Researcher: A lone tyrosine stands out in this mostly helical site, amid aliphatic, polar and charged side chains. The target is a FIP-RBD domain-containing protein: MIQPLLDLDQNRSKLKLYIGHLTALCHDRDPQILNALHPPESYHLDDNRAAWEQKLQTLTAEQLSEELEKCEHESAELQEFANAILQQIADHCPDILEQVVNALEESS

The starting design is a 70-residue minibinder: SARRPRRRRLRILNRILRRAARNAPPSPVIDATISAGDRVLDDPDATIEELDRAINRVIDVLTRTLPMLQ

Backbone model:
Amino acid sequence: MIQPLLDLDQNRSKLKLYIGHLTALCHDRDPQILNALHPPESYHLDDNRAAWEQKLQTLTAEQLSEELEKCEHESAELQEFANAILQQIADHCPDILEQVVNALEESS
Amino acid sequence: SARRPRRRRLRILNRILRRAARNAPPSPVIDATISAGDRVLDDPDATIEELDRAINRVIDVLTRTLPMLQ
Repeated sequence: MIQPLLDLDQNRSKLKLYIGHLTALCHDRDPQILNALHPPESYHLDDNRAAWEQKLQTLTAEQLSEELEKCEHESAELQEFANAILQQIADHCPDILEQVVNALEESS
Repeated sequence: SARRPRRRRLRILNRILRRAARNAPPSPVIDATISAGDRVLDDPDATIEELDRAINRVIDVLTRTLPMLQ
């Protein structure tokens, strides 16, 4: 019932972490790579997962459906932003992508 | 030629996706995307449109793979 919302929130959090890593690497290499890109509002939102999870338990089915649509939209915006960052890296500095994968493998 | 930079981009992206796949759960979508990218790279007559589609697909799948990394 609420599990799709919990899954989307976990993926949103991971996406934000990876966007942060990508932007830090771009900033270290060439800060101007990202100048044309604008983060969606959802990227900067404060989040409190525990409070949000408790709120979900109080919602009606209609309210849960509305929250799911909102979360799907926010996830799509973050996906589009991550895609745009990767496209800029691929066009200008594709070697940075190898550094992202190397860092993630080291943190296993 | 406009194809050479695109072929280089696709080759690097495919290699990166292949490395990411090693750290993610098995995925037929990831495997199919890598194979499709290789097929485009193996075609010396691949058009700019075919190269761009493959590049965009690899970026799309890579973006979706990042949250799955272990």

How do they meet?

Modeller: Binder helix 1 lies along the target from A90 to E105, while helix 3 meets target L15, Y18 and the stretch from Q79 to Q87. All structures and binding effects here are computed, not measured. Each round is compared with the running best, and substitutions are kept only when the variant ranks higher.

Researcher: What does R9→G do in helix 1?

Modeller: It ranks lower. Binder R9 rests against target A90 and forms a salt bridge with D91. Glycine can supply neither side-chain contact and may loosen the helix, though the variant has no reliable pose to confirm this.

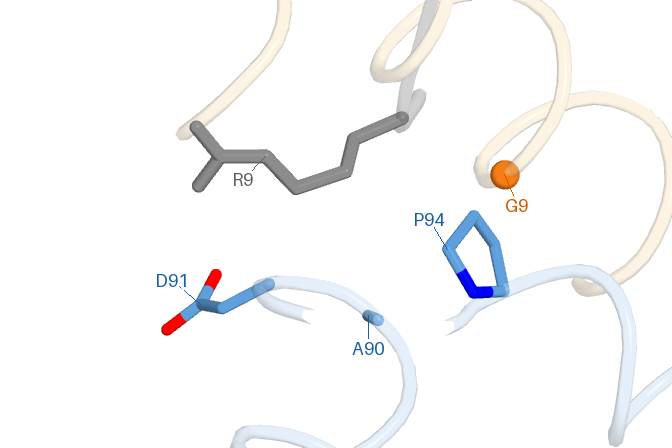
R9→G near target A90, D91 and P94, with the old side chain gray, the new one orange and target residues blue. These views use one predicted model apiece and draw its polar contacts as dashes; the discussion ignores those that don't recur across predictions.

Researcher: And R9→L at the same position?

Modeller: That is predicted to bind worse, and its placement is uncertain. Leucine suits a helix but cannot pair with target D91, which suggests that the missing charge matters in both variants.

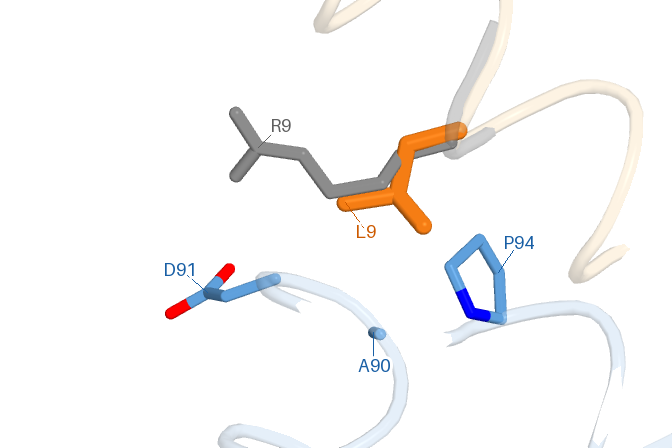
R9→L laid onto the earlier pose, beside target A90, D91 and P94.

Researcher: How about T63→I + R64→T in helix 3?

Modeller: The pair ranks lower. Binder T63 touches target Q79 and hydrogen-bonds to N83, while binder R64 only grazes Q79. Isoleucine lacks the hydroxyl for that bond, but with two changes and no dependable pose, the cause stays open.

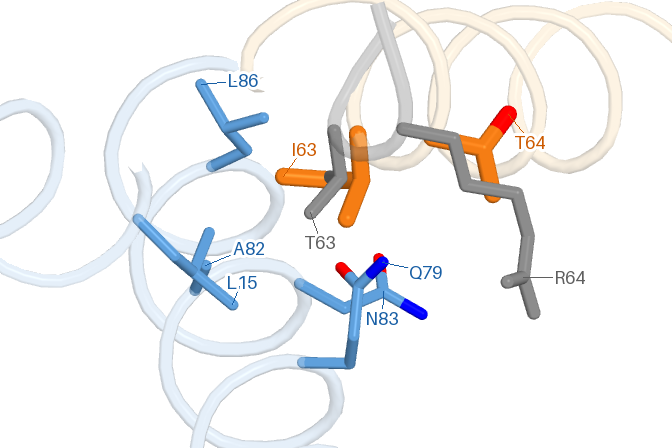
T63→I + R64→T among target L15, Q79, A82, N83 and L86.

Researcher: What happens with I16→T in helix 1?

Modeller: It ranks far higher and becomes the running best. Isoleucine contacts target L97 and V101; the smaller, more polar threonine keeps only L97, and binder R15 now meets target E98. Less bulk may let the helix settle differently, though the contacts hardly explain so large a gain.

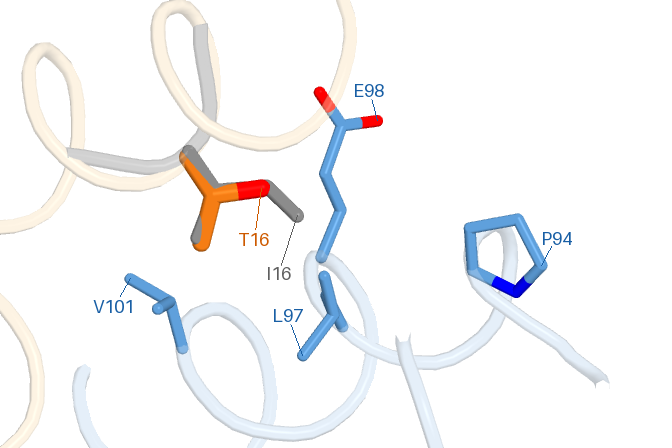
I16→T beside target P94, L97, E98 and V101.

Researcher: From there, what about T16→K + I59→V, one in each contacting helix?

Modeller: Together they are predicted to diminish binding sharply. Binder T16 lies against target L97, and binder I59 against Q87; their replacements cannot be placed with confidence. A long, charged lysine probably suits that hydrophobic spot poorly, but its effect is not isolated.

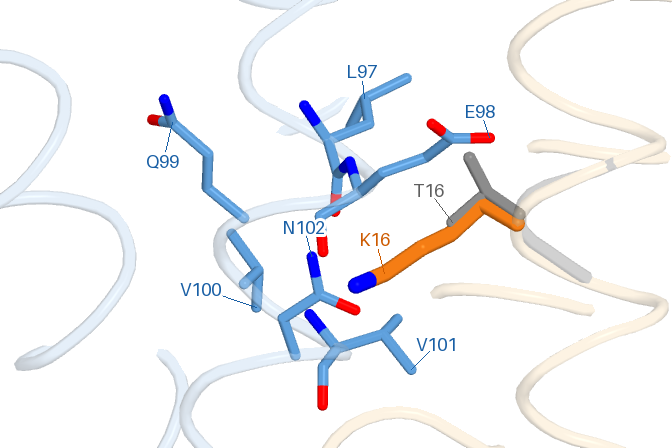
T16→K laid onto the earlier pose, along target L97 to N102.

Researcher: And I59→A alone, in helix 3?

Modeller: It is predicted to boost binding greatly, and joins T16 in the running best. Alanine touches target N83, where isoleucine touches Q87. Binder R9 trades its A90 contacts for packing and a hydrogen bond with target Q87, binder R8 bonds to the A90 backbone, and binder L13 leaves target L97. The small side chain plausibly clears room for R9 to reach Q87.

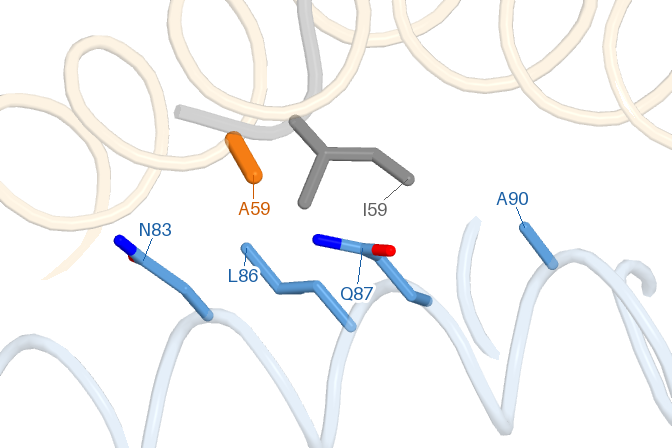
I59→A near target N83, L86, Q87 and A90.

Researcher: What of R8→E + L69→H, in helices 1 and 3?

Modeller: This variant is predicted to bind worse. Binder E8 loses the hydrogen bond to the target A90 backbone, and binder H69 merely brushes H21 where leucine rests on L104. Binder T63 also shifts from target A82 to Y18. Either an acid near target D91 or the lost hydrophobic contact could be responsible.

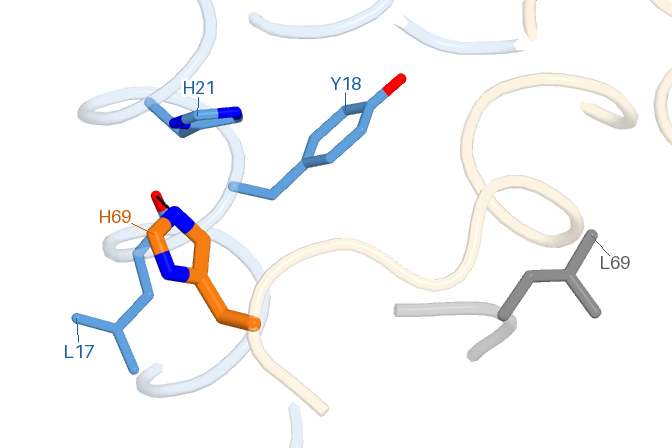
L69→H with the old binder laid onto the new pose, near target L17, Y18 and H21.

Researcher: How does A20→V fare in helix 1?

Modeller: It ranks about level, so alanine stays. Alanine skims target V101, and valine skims both V101 and L104, apparently too lightly to matter. Binder R64 switches from packing to hydrogen bonding with target Q79.

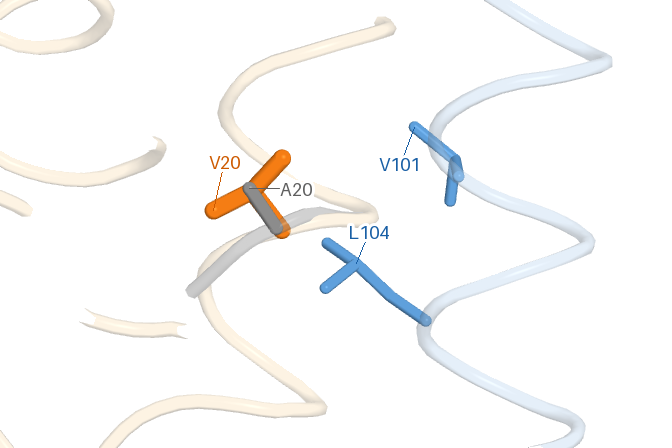
A20→V facing target V101 and L104.

Researcher: What does R9→Y do in this background?

Modeller: It is predicted to destabilize the complex severely. Binder R9 now holds target Q87 by packing and a hydrogen bond, and D91 by a salt bridge. Tyrosine yields no trustworthy pose; presumably a rigid, neutral ring cannot serve both partners.

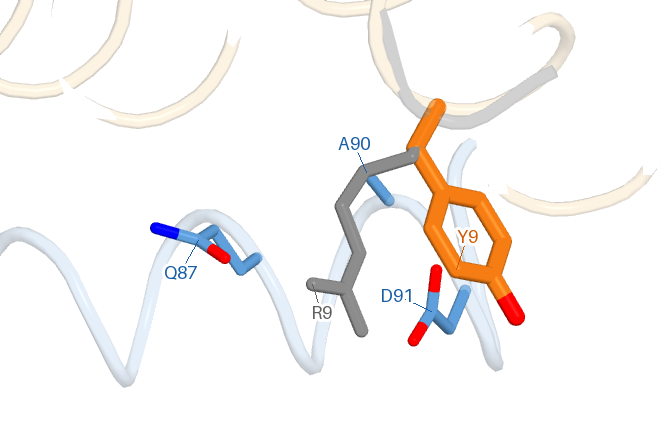
R9→Y laid onto the earlier pose, beside target Q87, A90 and D91.

Researcher: And L66→E, toward the end of helix 3?

Modeller: That ranks far lower. Binder L66 sits against target Y18, whereas glutamate finds no lasting partner. Binder T63 picks up Y18, evidently without compensating. The ring likely favors a hydrophobic neighbor over a carboxylate, which is costly to shield from water.

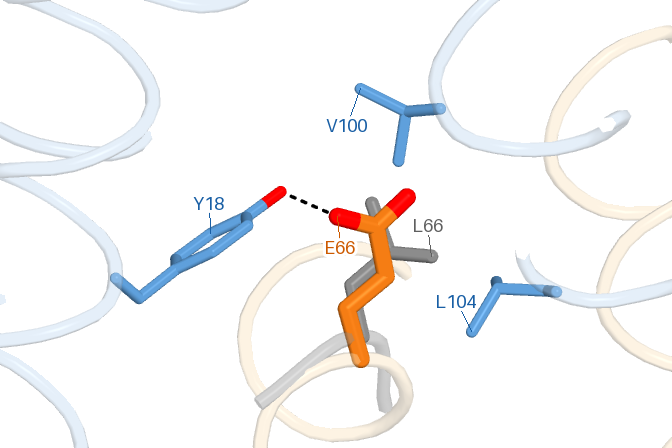
L66→E near target Y18, V100 and L104.

Researcher: Two residues along, what about M68→S?

Modeller: Predicted binding is essentially unchanged, and methionine stays. Its contact with target K14 disappears with the short, polar serine, so that contact seems to contribute little.

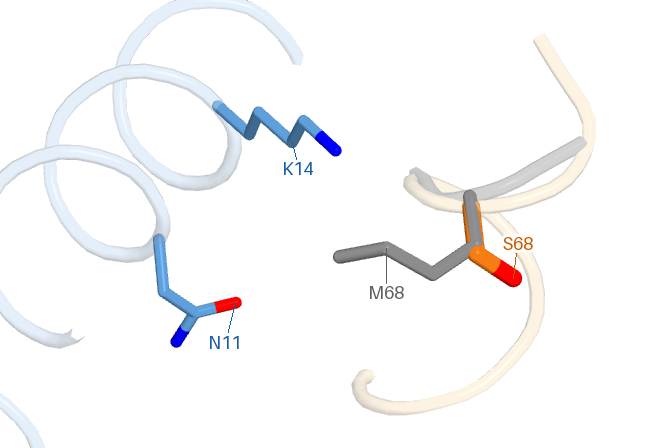
M68→S beside target N11 and K14.

Researcher: What comes of R19→F + Q70→F, in helix 1 and the terminal loop?

Modeller: They are predicted to diminish binding. Binder R19 forms salt bridges with target E98 and E105, hydrogen-bonds to N102 and leans on V101; phenylalanine retains only a glancing touch on V101. Binder F70 nestles against target Y18, H21 and V100, where glutamine scarcely reaches V100 and L104. Other contacts shift too, but the lost polar network probably outweighs the new packing.

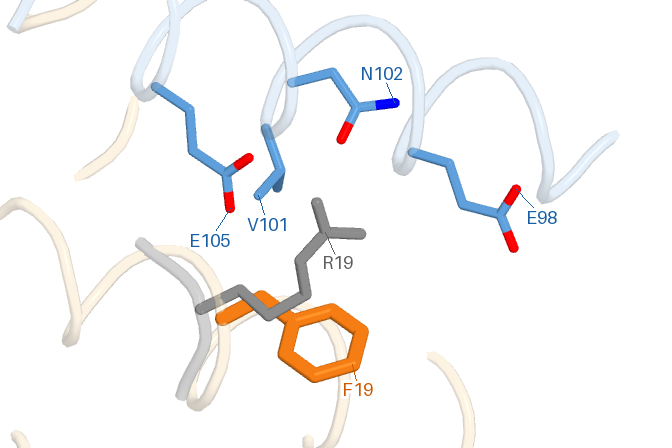
R19→F among target E98, V101, N102 and E105.

Researcher: How about D60→N in helix 3?

Modeller: The ranking hardly moves, so aspartate remains. Its hydrogen bonding to target Q79 gives way to an asparagine bond with N83, and binder R64 comes off Q79. One polar partner appears about as useful as the other.

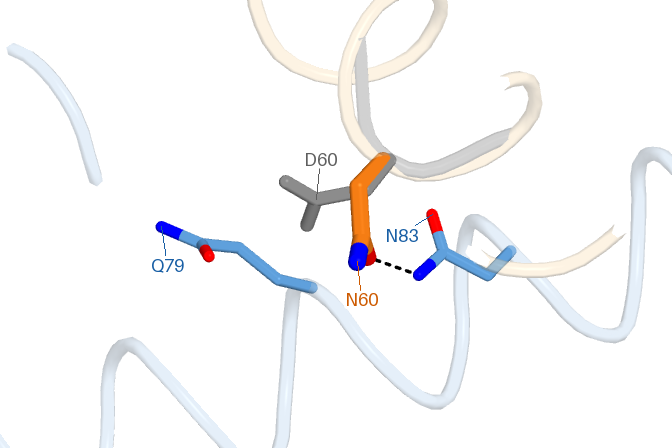
D60→N beside target Q79 and N83.

Researcher: Back in helix 1, what does R9→E do?

Modeller: It is predicted to bind far worse. The contacts with target Q87 vanish, and the salt bridge is replaced by a negative charge close to D91. Binder L13 also loses target L86. Repulsion likely adds to the cost of removing arginine, a cost the neutral replacements show too.

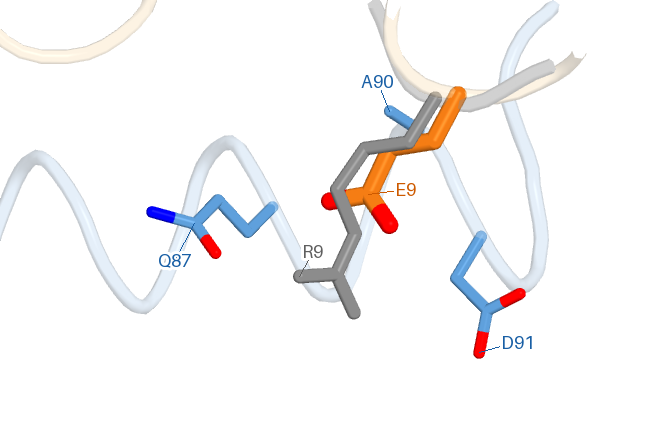
R9→E near target Q87, A90 and D91.

Researcher: And N23→R + L62→F, in helices 1 and 3?

Modeller: The combination is predicted to destabilize the complex greatly. Binder R23 gains a salt bridge with target E105 but gives up asparagine's packing against L104 and hydrogen bond to S108, while binder R19 loses its own E105 bridge. Binder F62 keeps target L86 and adds V100, and binder P67 moves from Y18 to L104. Competing arginines or crowding by the ring could explain it; this round cannot separate them.

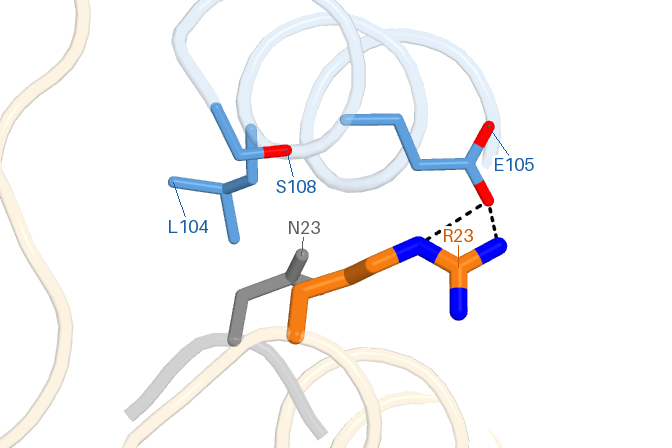
N23→R beside target L104, E105 and S108.

Researcher: What about R64→N in helix 3?

Modeller: It ranks much the same and is not kept. Asparagine hydrogen-bonds to target Q79 instead of lying against it, while binder D60 gains target N83 and binder T63 gains Y18. The positive charge seems dispensable here.

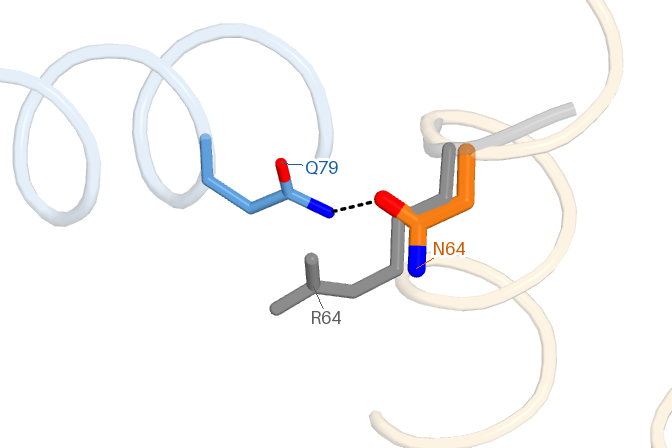
R64→N next to target Q79.

Researcher: How does N23→M do by itself?

Modeller: There is no clear change in predicted binding, so asparagine stays. Methionine keeps the packing against target L104 and E105 without the S108 hydrogen bond. That bond may be minor, or offset by a more hydrophobic side chain.

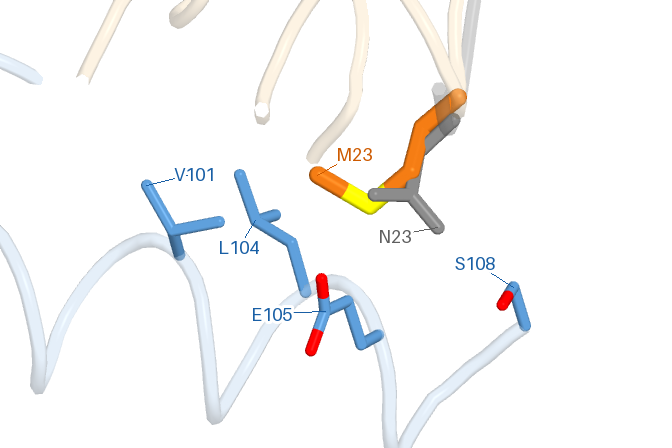
N23→M near target V101, L104, E105 and S108.

Researcher: And R8→A in helix 1?

Modeller: It roughly ties with the running best, which keeps R8. The bond to the target A90 backbone goes, while binder T16 touches target L97 and binder R64 bonds to Q79. Losing that backbone bond alone therefore probably does not explain the R8→E + L69→H result.

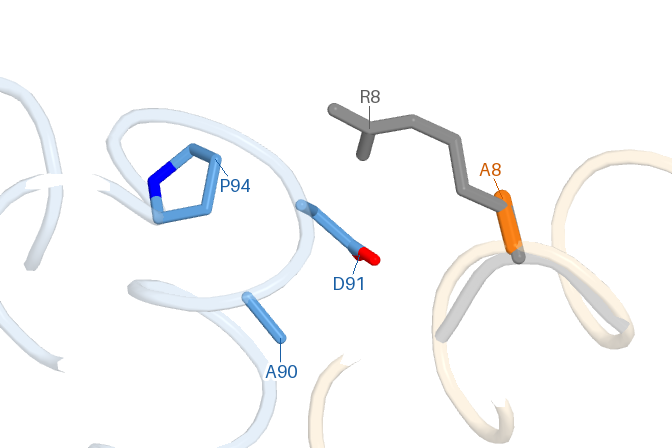
R8→A beside target A90, D91 and P94.

Researcher: What of N23→L + P67→V, in helices 1 and 3?

Modeller: The pair is predicted to stabilize the complex, and both are kept. Binder L23 holds target L104 and E105 without the S108 bond, and binder V67 meets K14 and Y18, as proline does. Binder D60 gains a hydrogen bond to target N83, binder Q70 bonds to the K14 backbone, and binder T63 moves from A82 to Y18. Leucine may suit L104, and removing proline may relax helix 3, but neither can be credited alone.

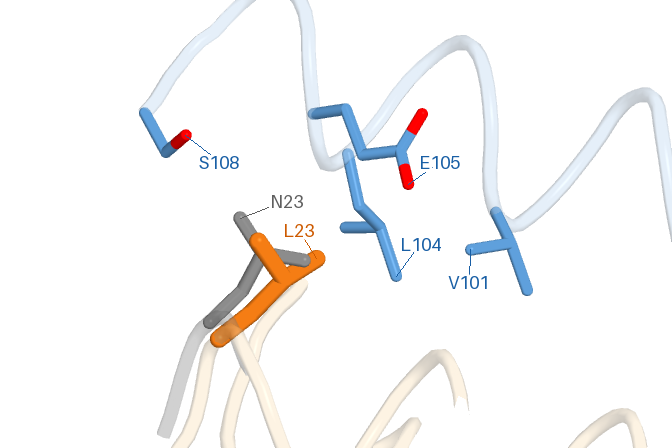
N23→L among target V101, L104, E105 and S108.

Researcher: Where does that leave the design?

Modeller: The best overall carries I16→T + N23→L + I59→A + P67→V. It ranks far higher than the start, with a confidently predicted interface. Its sequence is: SARRPRRRRLRILNRTLRRAARLAPPSPVIDATISAGDRVLDDPDATIEELDRAINRVADVLTRTLVMLQ

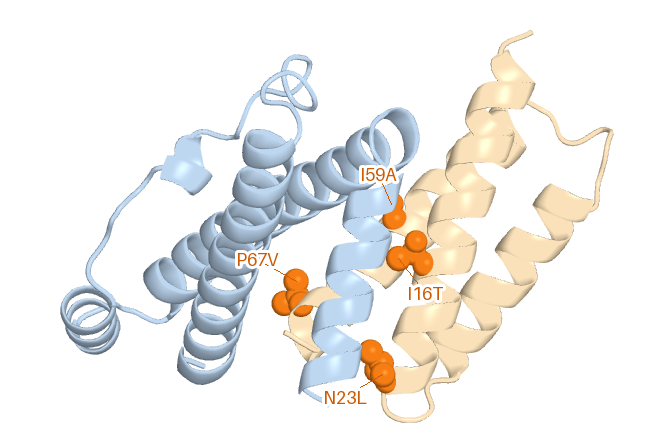
The whole final complex, with the target pale blue, the binder pale orange and side chains that differ from the start as orange spheres.

Researcher: So what does this target want from a binder?

Modeller: The predictions favor arginine at binder position 9, engaging target Q87 and D91, and a hydrophobic side chain such as leucine at 66, against target Y18. Arginine at 19, facing target E98 and E105, also looks valuable, as do threonine at 63 and leucine at 69, though that evidence comes from paired substitutions. Threonine at 16 and alanine at 59 are strongly preferred to the bulkier isoleucine, and leucine at 23 with valine at 67 is favored as a pair. Binder positions 8, 20, 60, 64 and 68 tolerate the single substitutions tried. The predictions argue against replacing binder R9, putting glutamate at 66, or combining lysine at 16 with valine at 59, or arginine at 23 with phenylalanine at 62.